The starting design was a nanobody seated against a mostly helical face of mouse Fgd5 (FYVE, RhoGEF and PH domain-containing protein 5), using all three CDRs and part of its framework.

Target: RALVIAQELLSSEKAYVQMLQHLSLDFHGAVLRALENVEQEGREPLAQEELRQGLRELPAICDLHQGILESLEQRLGDCGEGQPQVADIFLAREQEFEHHAAHILQFDRYLGLLAESCLLSPRLATTVREFEQSSQGGGQSMKHRMLRVVQRLFQYQVLLTDYLNNLCPDSAEYDNTQSALTLISKVTDRANES

Starting nanobody: QLQLVETGGGLVKPGGSLRLSCVVSGFTFSRYWMAWVRQAPGKELEWVSSISSGGSYTYYEDSVKGRFTISTDNAKNTLYLQMSSLKPEDTAVYYCARESIYDRTLPEYFDHWGQGTQVTVSS

Co-folded model of the target and the binder:
């Protein structure tokens, strides 16, 4: 029922935050260090500078999802109540979801910058390959792993649609969940505008 | 019953083209991201392309970008991969897969897989 799906939203958000922390703290740190160790007098390629700048945007996405996770834990940590209320957690964060829209718009660009930077820097290419091999990510390209950042909003659409279908149509949570789905669709559609 | 069935593989010369199809049943096709994943002989699984639910966003691994096109036909519950300018490096078994709502690594990032279809690019 609705509570089971809300708990699935919580558990999947927890896993997603762990992934974002891994990318934000471990991978980005390693990439930034590899880029700083290039001792070139004004020879840093534009692709590497743009990649560095783009990577600094992920902390805001991580902070957004940490806030969502904390709110979900509070709402669903109280047991025994009849109807979950989680949709407003998303409604309160419309402006923060702008960081997701910006990332979706720039995703192919960032992946191209990473690939180009790896061609120009054997150290960076080694760093990326080692990261791909060092964790449970064996065989998964870094491009595909970074796509996960884009995919979460679409995963919310699946989860919130299933949640909605298990709510009483007369309830306030039903109306709020419809509004949350509209918000998330607006964010993903804005990224599609070009 | 959930099924993904790939067709369209075969032998093709370098520079040639193939279109892979994946007919899907047992779930609401348009609600999920779908992907093509390949495995070359002696290599690990490699993600090739993904398409968002509804079809608005397409993504490609760098080695195939500009040569391959992923698409869907929701009325037929069919996922396609149009491959052109094929190279010997594209030789692999190609799998159709549905993307999970959970963040996992390969192969668990995909919760349902087809049986695969062989593509061989050779003189």

Numbering is sequential along each chain, without an antibody scheme. The binder's Trp33, Trp47 and Tyr109 lay along target helix residues Lys143 to Phe154, while its Arg31, Asp62 and Asp103 formed salt bridges with target Asp162, Lys143 and Arg148, respectively. All structures and binding outcomes here were computed, not measured.

The p.Gly54Ser + p.Pro107Asp candidate was compared with the start, and its predicted binding was judged slightly better. Binder Asp107 reached target Gln136, where proline had held no lasting contact, while position 54 stayed free. The pose also shifted, bringing framework Leu45 against target Gly138, so the cause was unclear. This became the incumbent, the base for further substitutions.

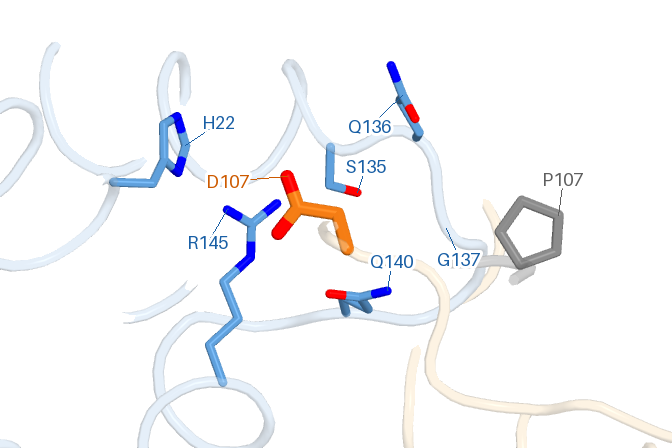
p.Pro107Asp near target Ser135 and Gln136, with the old binder laid onto the new pose, the old side chain gray, the new orange and target residues blue. In every panel, a dashed line is a polar contact in that particular model; only those that persist from model to model count as bonds in the text.

For p.Ser54Gly + p.Tyr102Phe, the prediction was that binding improved. Without its hydroxyl, binder residue 102 left target Glu8 but stayed against target Leu159, a plausible partner for a nonpolar ring. Position 54 remained out of contact, and no new interaction explained the gain. Both substitutions were kept.

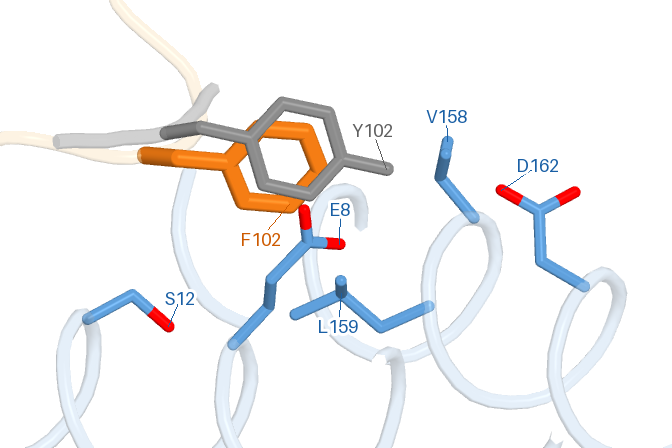
p.Tyr102Phe beside target Glu8 and Leu159.

Introducing p.Phe102Tyr + p.Asp107Ser + p.Glu108Pro brought a slight decline in predicted binding. The binder's ring at 102 moved from target Leu159 to Gln155 and Val158, and its Ser107 lost aspartate's faint touch on target Ser135 and Gln136. Binder position 108 made no lasting contact either way, though proline may have constrained CDR3.

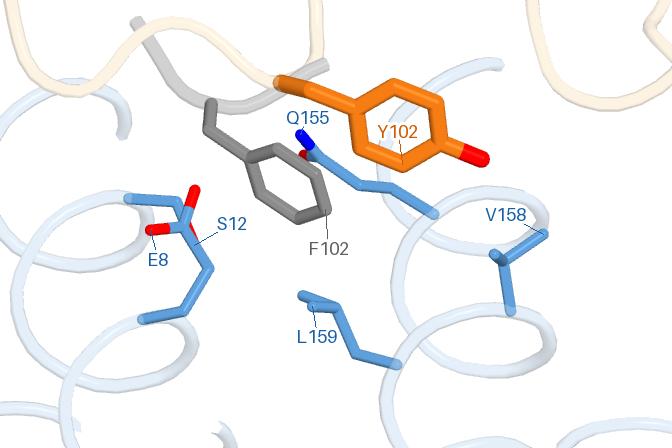
p.Phe102Tyr with target Gln155, Val158 and Leu159.

Placed in the incumbent, p.Arg31Asn + p.Ser100Tyr + p.Asp103Phe gave a modelled affinity that was severely compromised. Binder positions 31 and 103 lost their salt bridges to target Asp162 and Arg148, and position 100 its backbone hydrogen bond to target Gln155. The new Phe103 rested on target Ala15 and Gln155, apparently too little compensation.

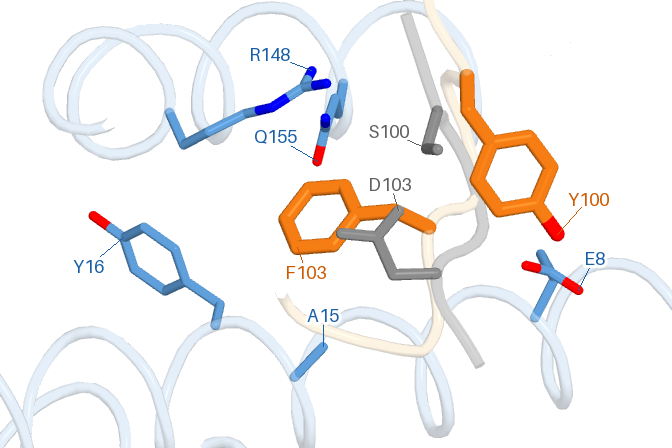
p.Asp103Phe and p.Ser100Tyr among target Ala15, Arg148 and Gln155.

The binding outlook for p.Ser53Tyr + p.Phe102Tyr was computed as slightly negative. Binder Ser53 had grazed target Phe154, but the larger tyrosine found no stable partner. Binder Tyr102 kept target Leu159 and regained Glu8, so the contacts offered little explanation. The incumbent stayed.

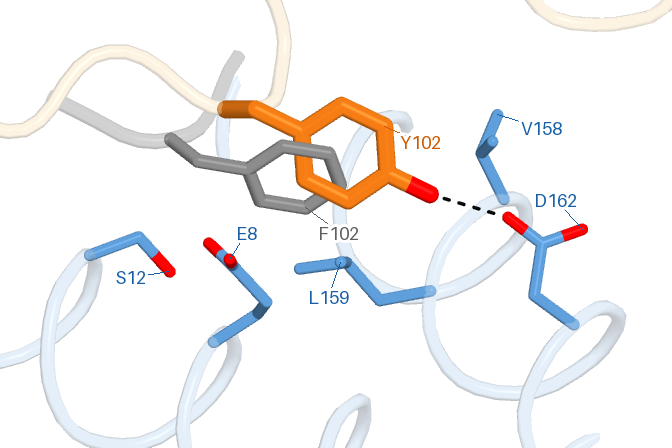
p.Phe102Tyr near target Glu8, Ser12 and Leu159.

Set against the incumbent, p.Arg31His + p.Trp33Tyr + p.Tyr57Gln + p.Tyr109Trp was predicted to bind far worse. The candidate could not be placed reliably, leaving its contacts unknown. The replaced residues had supplied a salt bridge to target Asp162 and aromatic cover for target His144, Arg148, Gln151 and Phe154. Disturbing them together probably removed too much support.

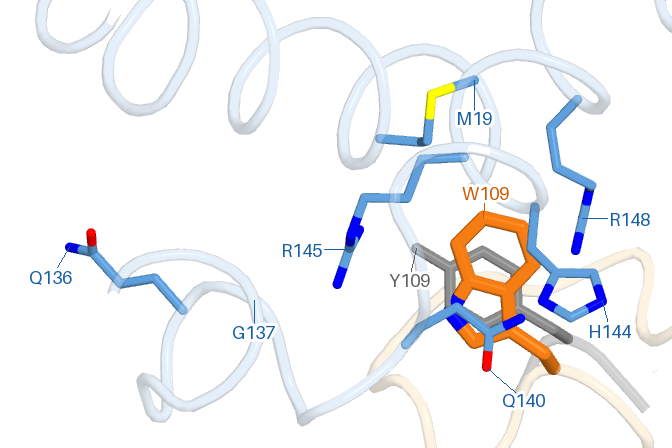
p.Tyr109Trp with target Gln140, His144 and Arg148.

With p.Trp33Phe + p.Phe102Tyr, predicted binding worsened. Binder Phe33 met target Gln151 and Phe154 just as tryptophan had, and binder Tyr102 added target Glu8 to its Leu159 contact. A smaller ring at 33 may have covered the helix less fully, although that substitution was not tested alone.

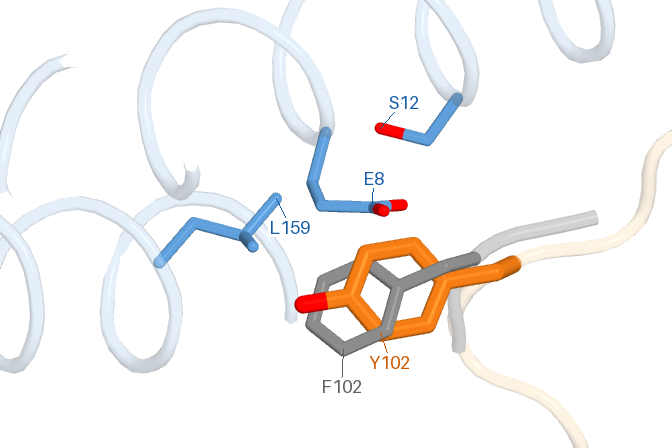
p.Phe102Tyr alongside target Glu8, Ser12 and Leu159.

Making p.Tyr57His + p.Phe102Tyr + p.Asp103Glu + p.Thr105Ser + p.Leu106Phe yielded an improvement in expected binding. Binder His57 gave up tyrosine's contacts with target Phe154 and Asp189 for hydrogen bonds to target Ser194 and the Ala191 backbone. In CDR3, Glu103 preserved the bridge to target Arg148, Ser105 brushed target Ala15, and Phe106 retained target Met19 while leaving Gln18 and His22. No substitution could be credited individually, and all five were carried forward.

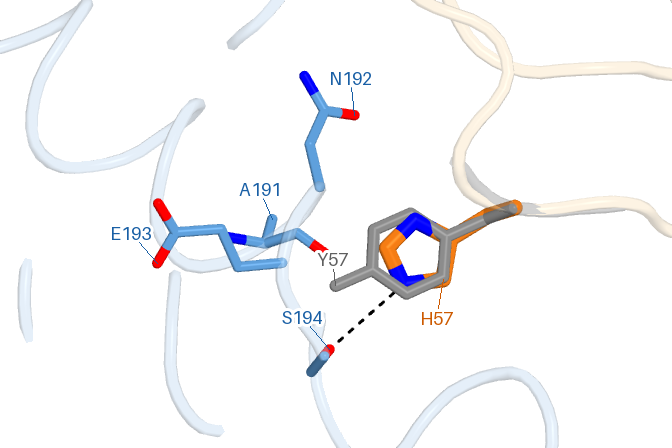
p.Tyr57His near target Ala191, Asn192 and Ser194, with the old binder laid onto the new pose.

Built into this new incumbent, p.His57Tyr + p.Ile101Val left predicted affinity about the same. In a shifted pose, binder Tyr57 lost the bond to target Ser194 but lay against target Leu105 and Phe154, perhaps an even trade. Binder Val101 reached the same target residues as isoleucine: Gln155, Val158 and Leu159. The candidate was not adopted.

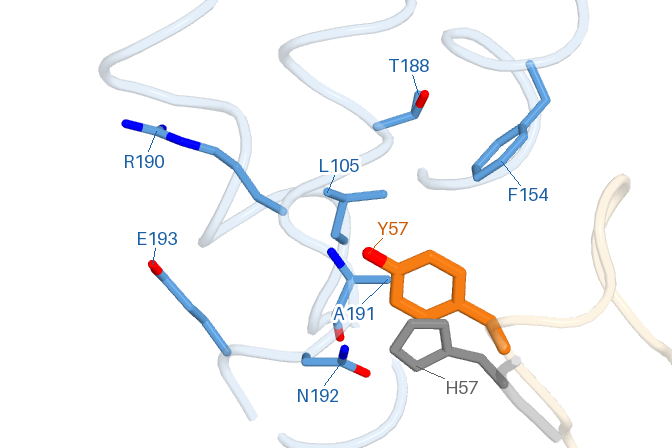
p.His57Tyr among target Leu105, Phe154 and Ala191.

For p.Glu103Met + p.Phe106Glu, the computed binding outlook was probably negative. Binder Met103 exchanged the salt bridge for packing against target Ala15, Tyr16 and Arg148. Binder Glu106 left target Met19 and hydrogen-bonded to target His22. Farther away, CDR1 lost its hold on target Val158 and Asp162, which may have mattered. The incumbent stood.

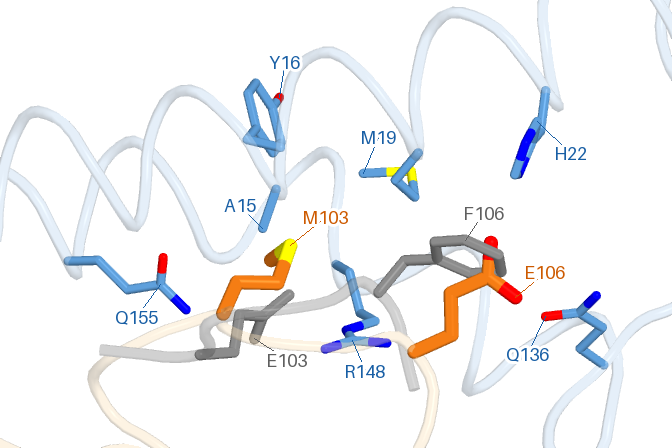
p.Glu103Met and p.Phe106Glu with target Ala15, Tyr16, His22 and Arg148.

When p.Ile101Val + p.Phe106Glu + p.Asp107Tyr was weighed against the incumbent, its predicted binding came out better. This time binder Glu106 stayed on target Met19, hydrogen-bonded to His22 and paired with Arg145, suggesting that an acid suited this target patch. Binder Tyr107 bonded to the backbone of target Ser135 and lay over Gly138, in a loop that aspartate had only skimmed. Binder Val101 kept isoleucine's partners. All three were retained.

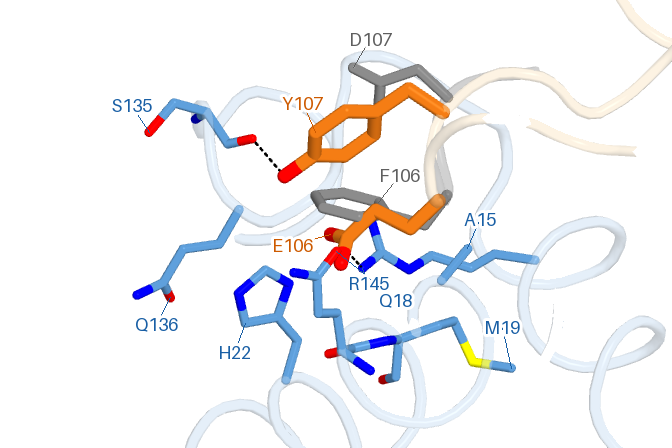
p.Phe106Glu and p.Asp107Tyr near target Met19, His22, Ser135 and Arg145.

The predicted consequence of p.Arg31Met + p.Tyr32Val + p.Tyr59Asn + p.Glu106Thr was that binding worsened greatly. Binder Met31 and Thr106 could not keep the salt bridges to target Asp162 and Arg145, and Val32 scarcely reached target Val158, where tyrosine had rested. Binder Asn59 stayed on target Leu147 and added a hydrogen bond to Asp108, seemingly a poor return for those losses.

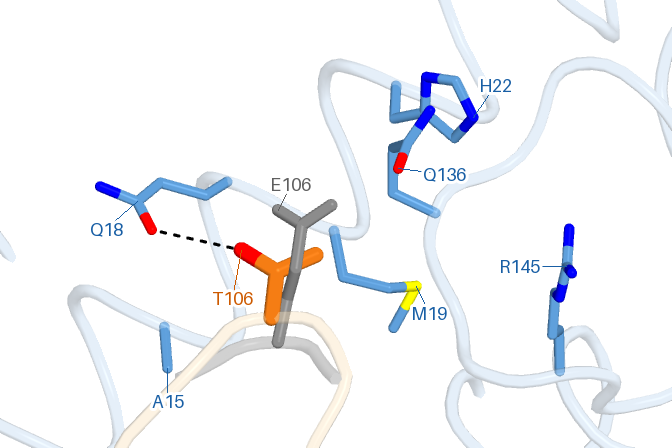
p.Glu106Thr beside target Gln18, Met19, His22 and Arg145.

Introducing p.Glu99Asn + p.Glu103Asn produced no real shift in predicted binding. Binder Asn99 lost the hydrogen bond to target His144, and Asn103 the bridge to target Arg148, each keeping only glancing contacts. The contacts did not explain this tolerance, but neither acid appeared indispensable here. The incumbent was unchanged.

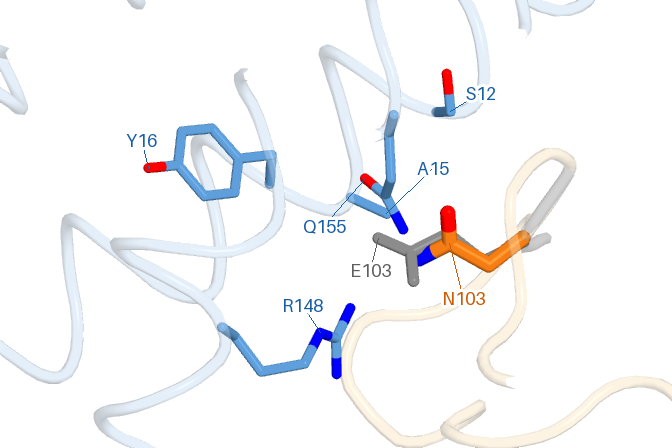
p.Glu103Asn near target Ser12, Ala15 and Arg148.

Added to the binder, p.Ser53Pro + p.Gly54Ser + p.Lys65Tyr + p.Glu103Met gave a modelled affinity that was slightly improved. In CDR2, Pro53 sat more fully on target Phe154 than serine had, and Ser54 just reached target Asn192. Framework Tyr65 made no lasting contact but removed a positive charge near target Lys143, possibly easing repulsion. Binder Met103 gave up the bridge to target Arg148 and settled on target Ala15 and Tyr16. This candidate became the incumbent.

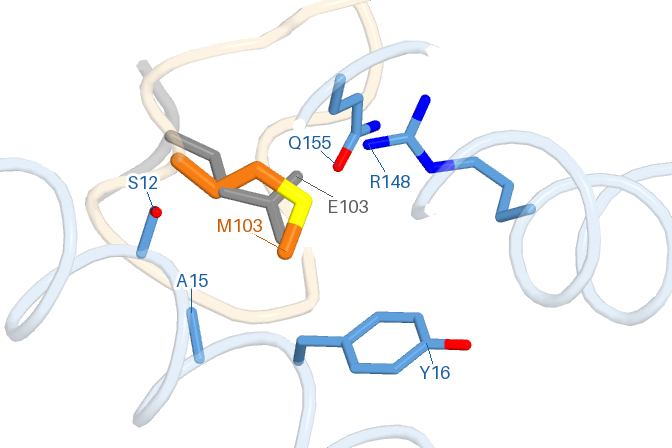
p.Glu103Met with target Ala15, Tyr16 and Arg148.

The predicted binding outlook for p.Ser54Gly + p.His57Tyr + p.Tyr107His was roughly neutral. Binder Tyr57 added contacts with target Ile104, Phe154 and Asn192, while Gly54 lost a faint one with that asparagine. Binder His107 touched target Gln136 but lacked tyrosine's hydrogen bonds to the loop backbone. Gains and losses may have cancelled, and nothing was kept.

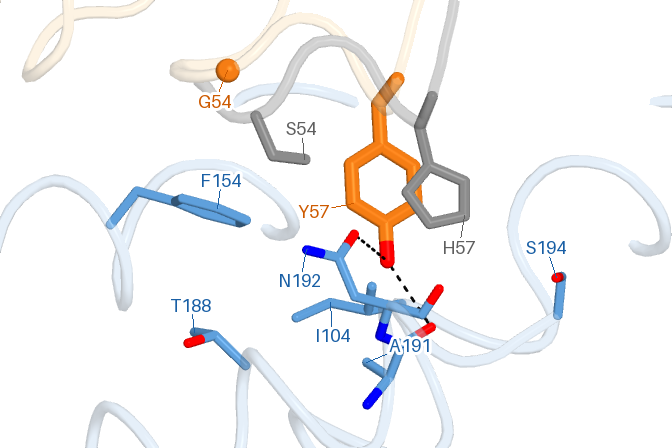
p.His57Tyr and p.Ser54Gly near target Ile104, Phe154 and Asn192.

Compared with the incumbent, p.Ser54Gly + p.Tyr65Lys + p.Ser105Thr was judged about equivalent in predicted binding and was not adopted. Binder Gly54 again left target Asn192, and Thr105 grazed target Ala15 as serine had. Binder Lys65 returned to the vicinity of target Lys143, suggesting that any repulsion there was minor.

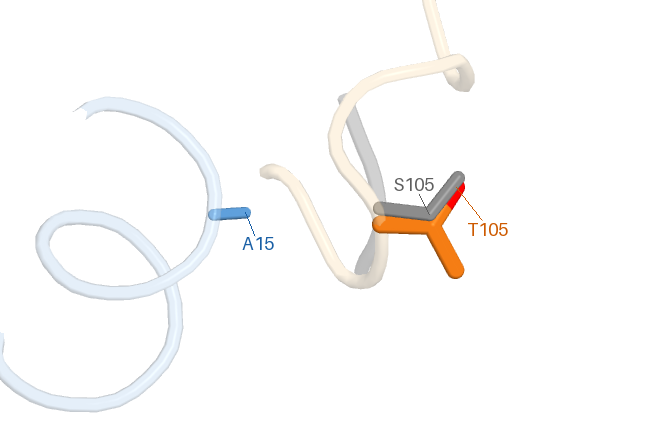
p.Ser105Thr beside target Ala15.

With p.Ser50Glu alone, computed binding worsened. Binder Ser50 had lightly touched target His144 and Leu147, whereas glutamate pressed against target Leu147, bridged to Arg148 and hydrogen-bonded to Gln151. Meanwhile, binder Glu99 lost its interactions with target His144 and Arg148. The longer, charged side chain probably competed with an existing network, and it was discarded.

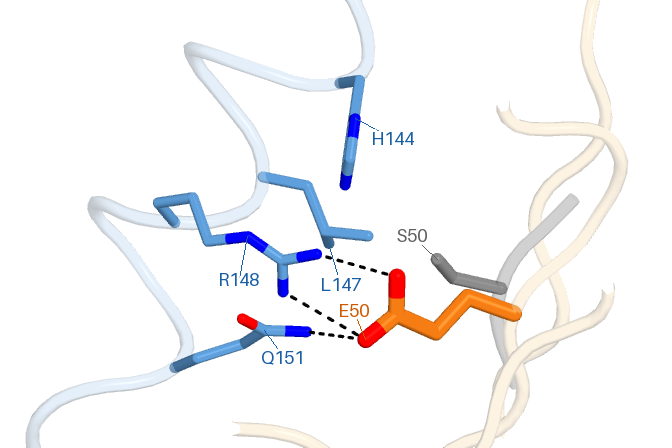
p.Ser50Glu among target His144, Leu147, Arg148 and Gln151.

The best design overall thus differed from the start by p.Ser53Pro + p.Gly54Ser + p.Tyr57His + p.Lys65Tyr + p.Ile101Val + p.Asp103Met + p.Thr105Ser + p.Leu106Glu + p.Pro107Tyr. It was predicted to bind far better than the start, with a confidently modelled interface.

Final nanobody: QLQLVETGGGLVKPGGSLRLSCVVSGFTFSRYWMAWVRQAPGKELEWVSSISPSGSHTYYEDSVYGRFTISTDNAKNTLYLQMSSLKPEDTAVYYCARESVYMRSEYEYFDHWGQGTQVTVSS

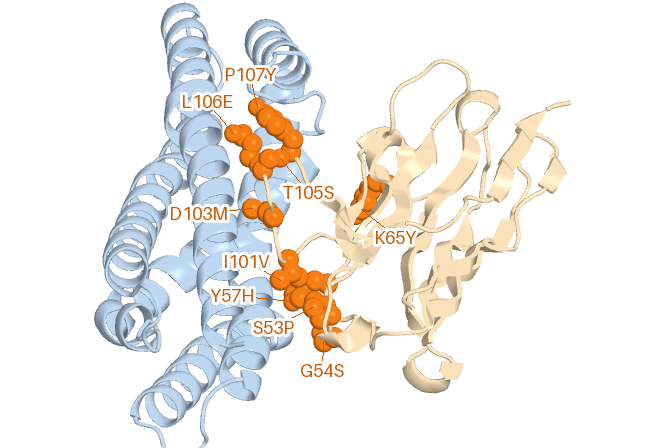
The whole final complex, with the target pale blue, the binder pale orange and side chains that differ from the start as orange spheres.

Taken together, the predictions favored aromatic cover for the target helix from Lys143 to Phe154, supplied by binder Trp33, Trp47, Tyr59 and Tyr109. Beside it, they favored valine or isoleucine at binder 101 against target Val158 and Leu159. Binder Glu106 facing target His22 and Arg145, with Tyr107 on the target's Ser135 loop, also did well, though these arrived together. There was more freedom elsewhere in the binder: histidine or tyrosine served at 57, phenylalanine or tyrosine at 102, and an acid, asparagine or methionine at 103, depending on the accompanying substitutions.

As for what to avoid, every candidate that replaced binder Arg31 or shrank Trp33 was predicted to bind worse, although always in combination with other changes. The one isolated warning concerned binder position 50, where the predictions favored a small serine over an extra acid competing for target Arg148.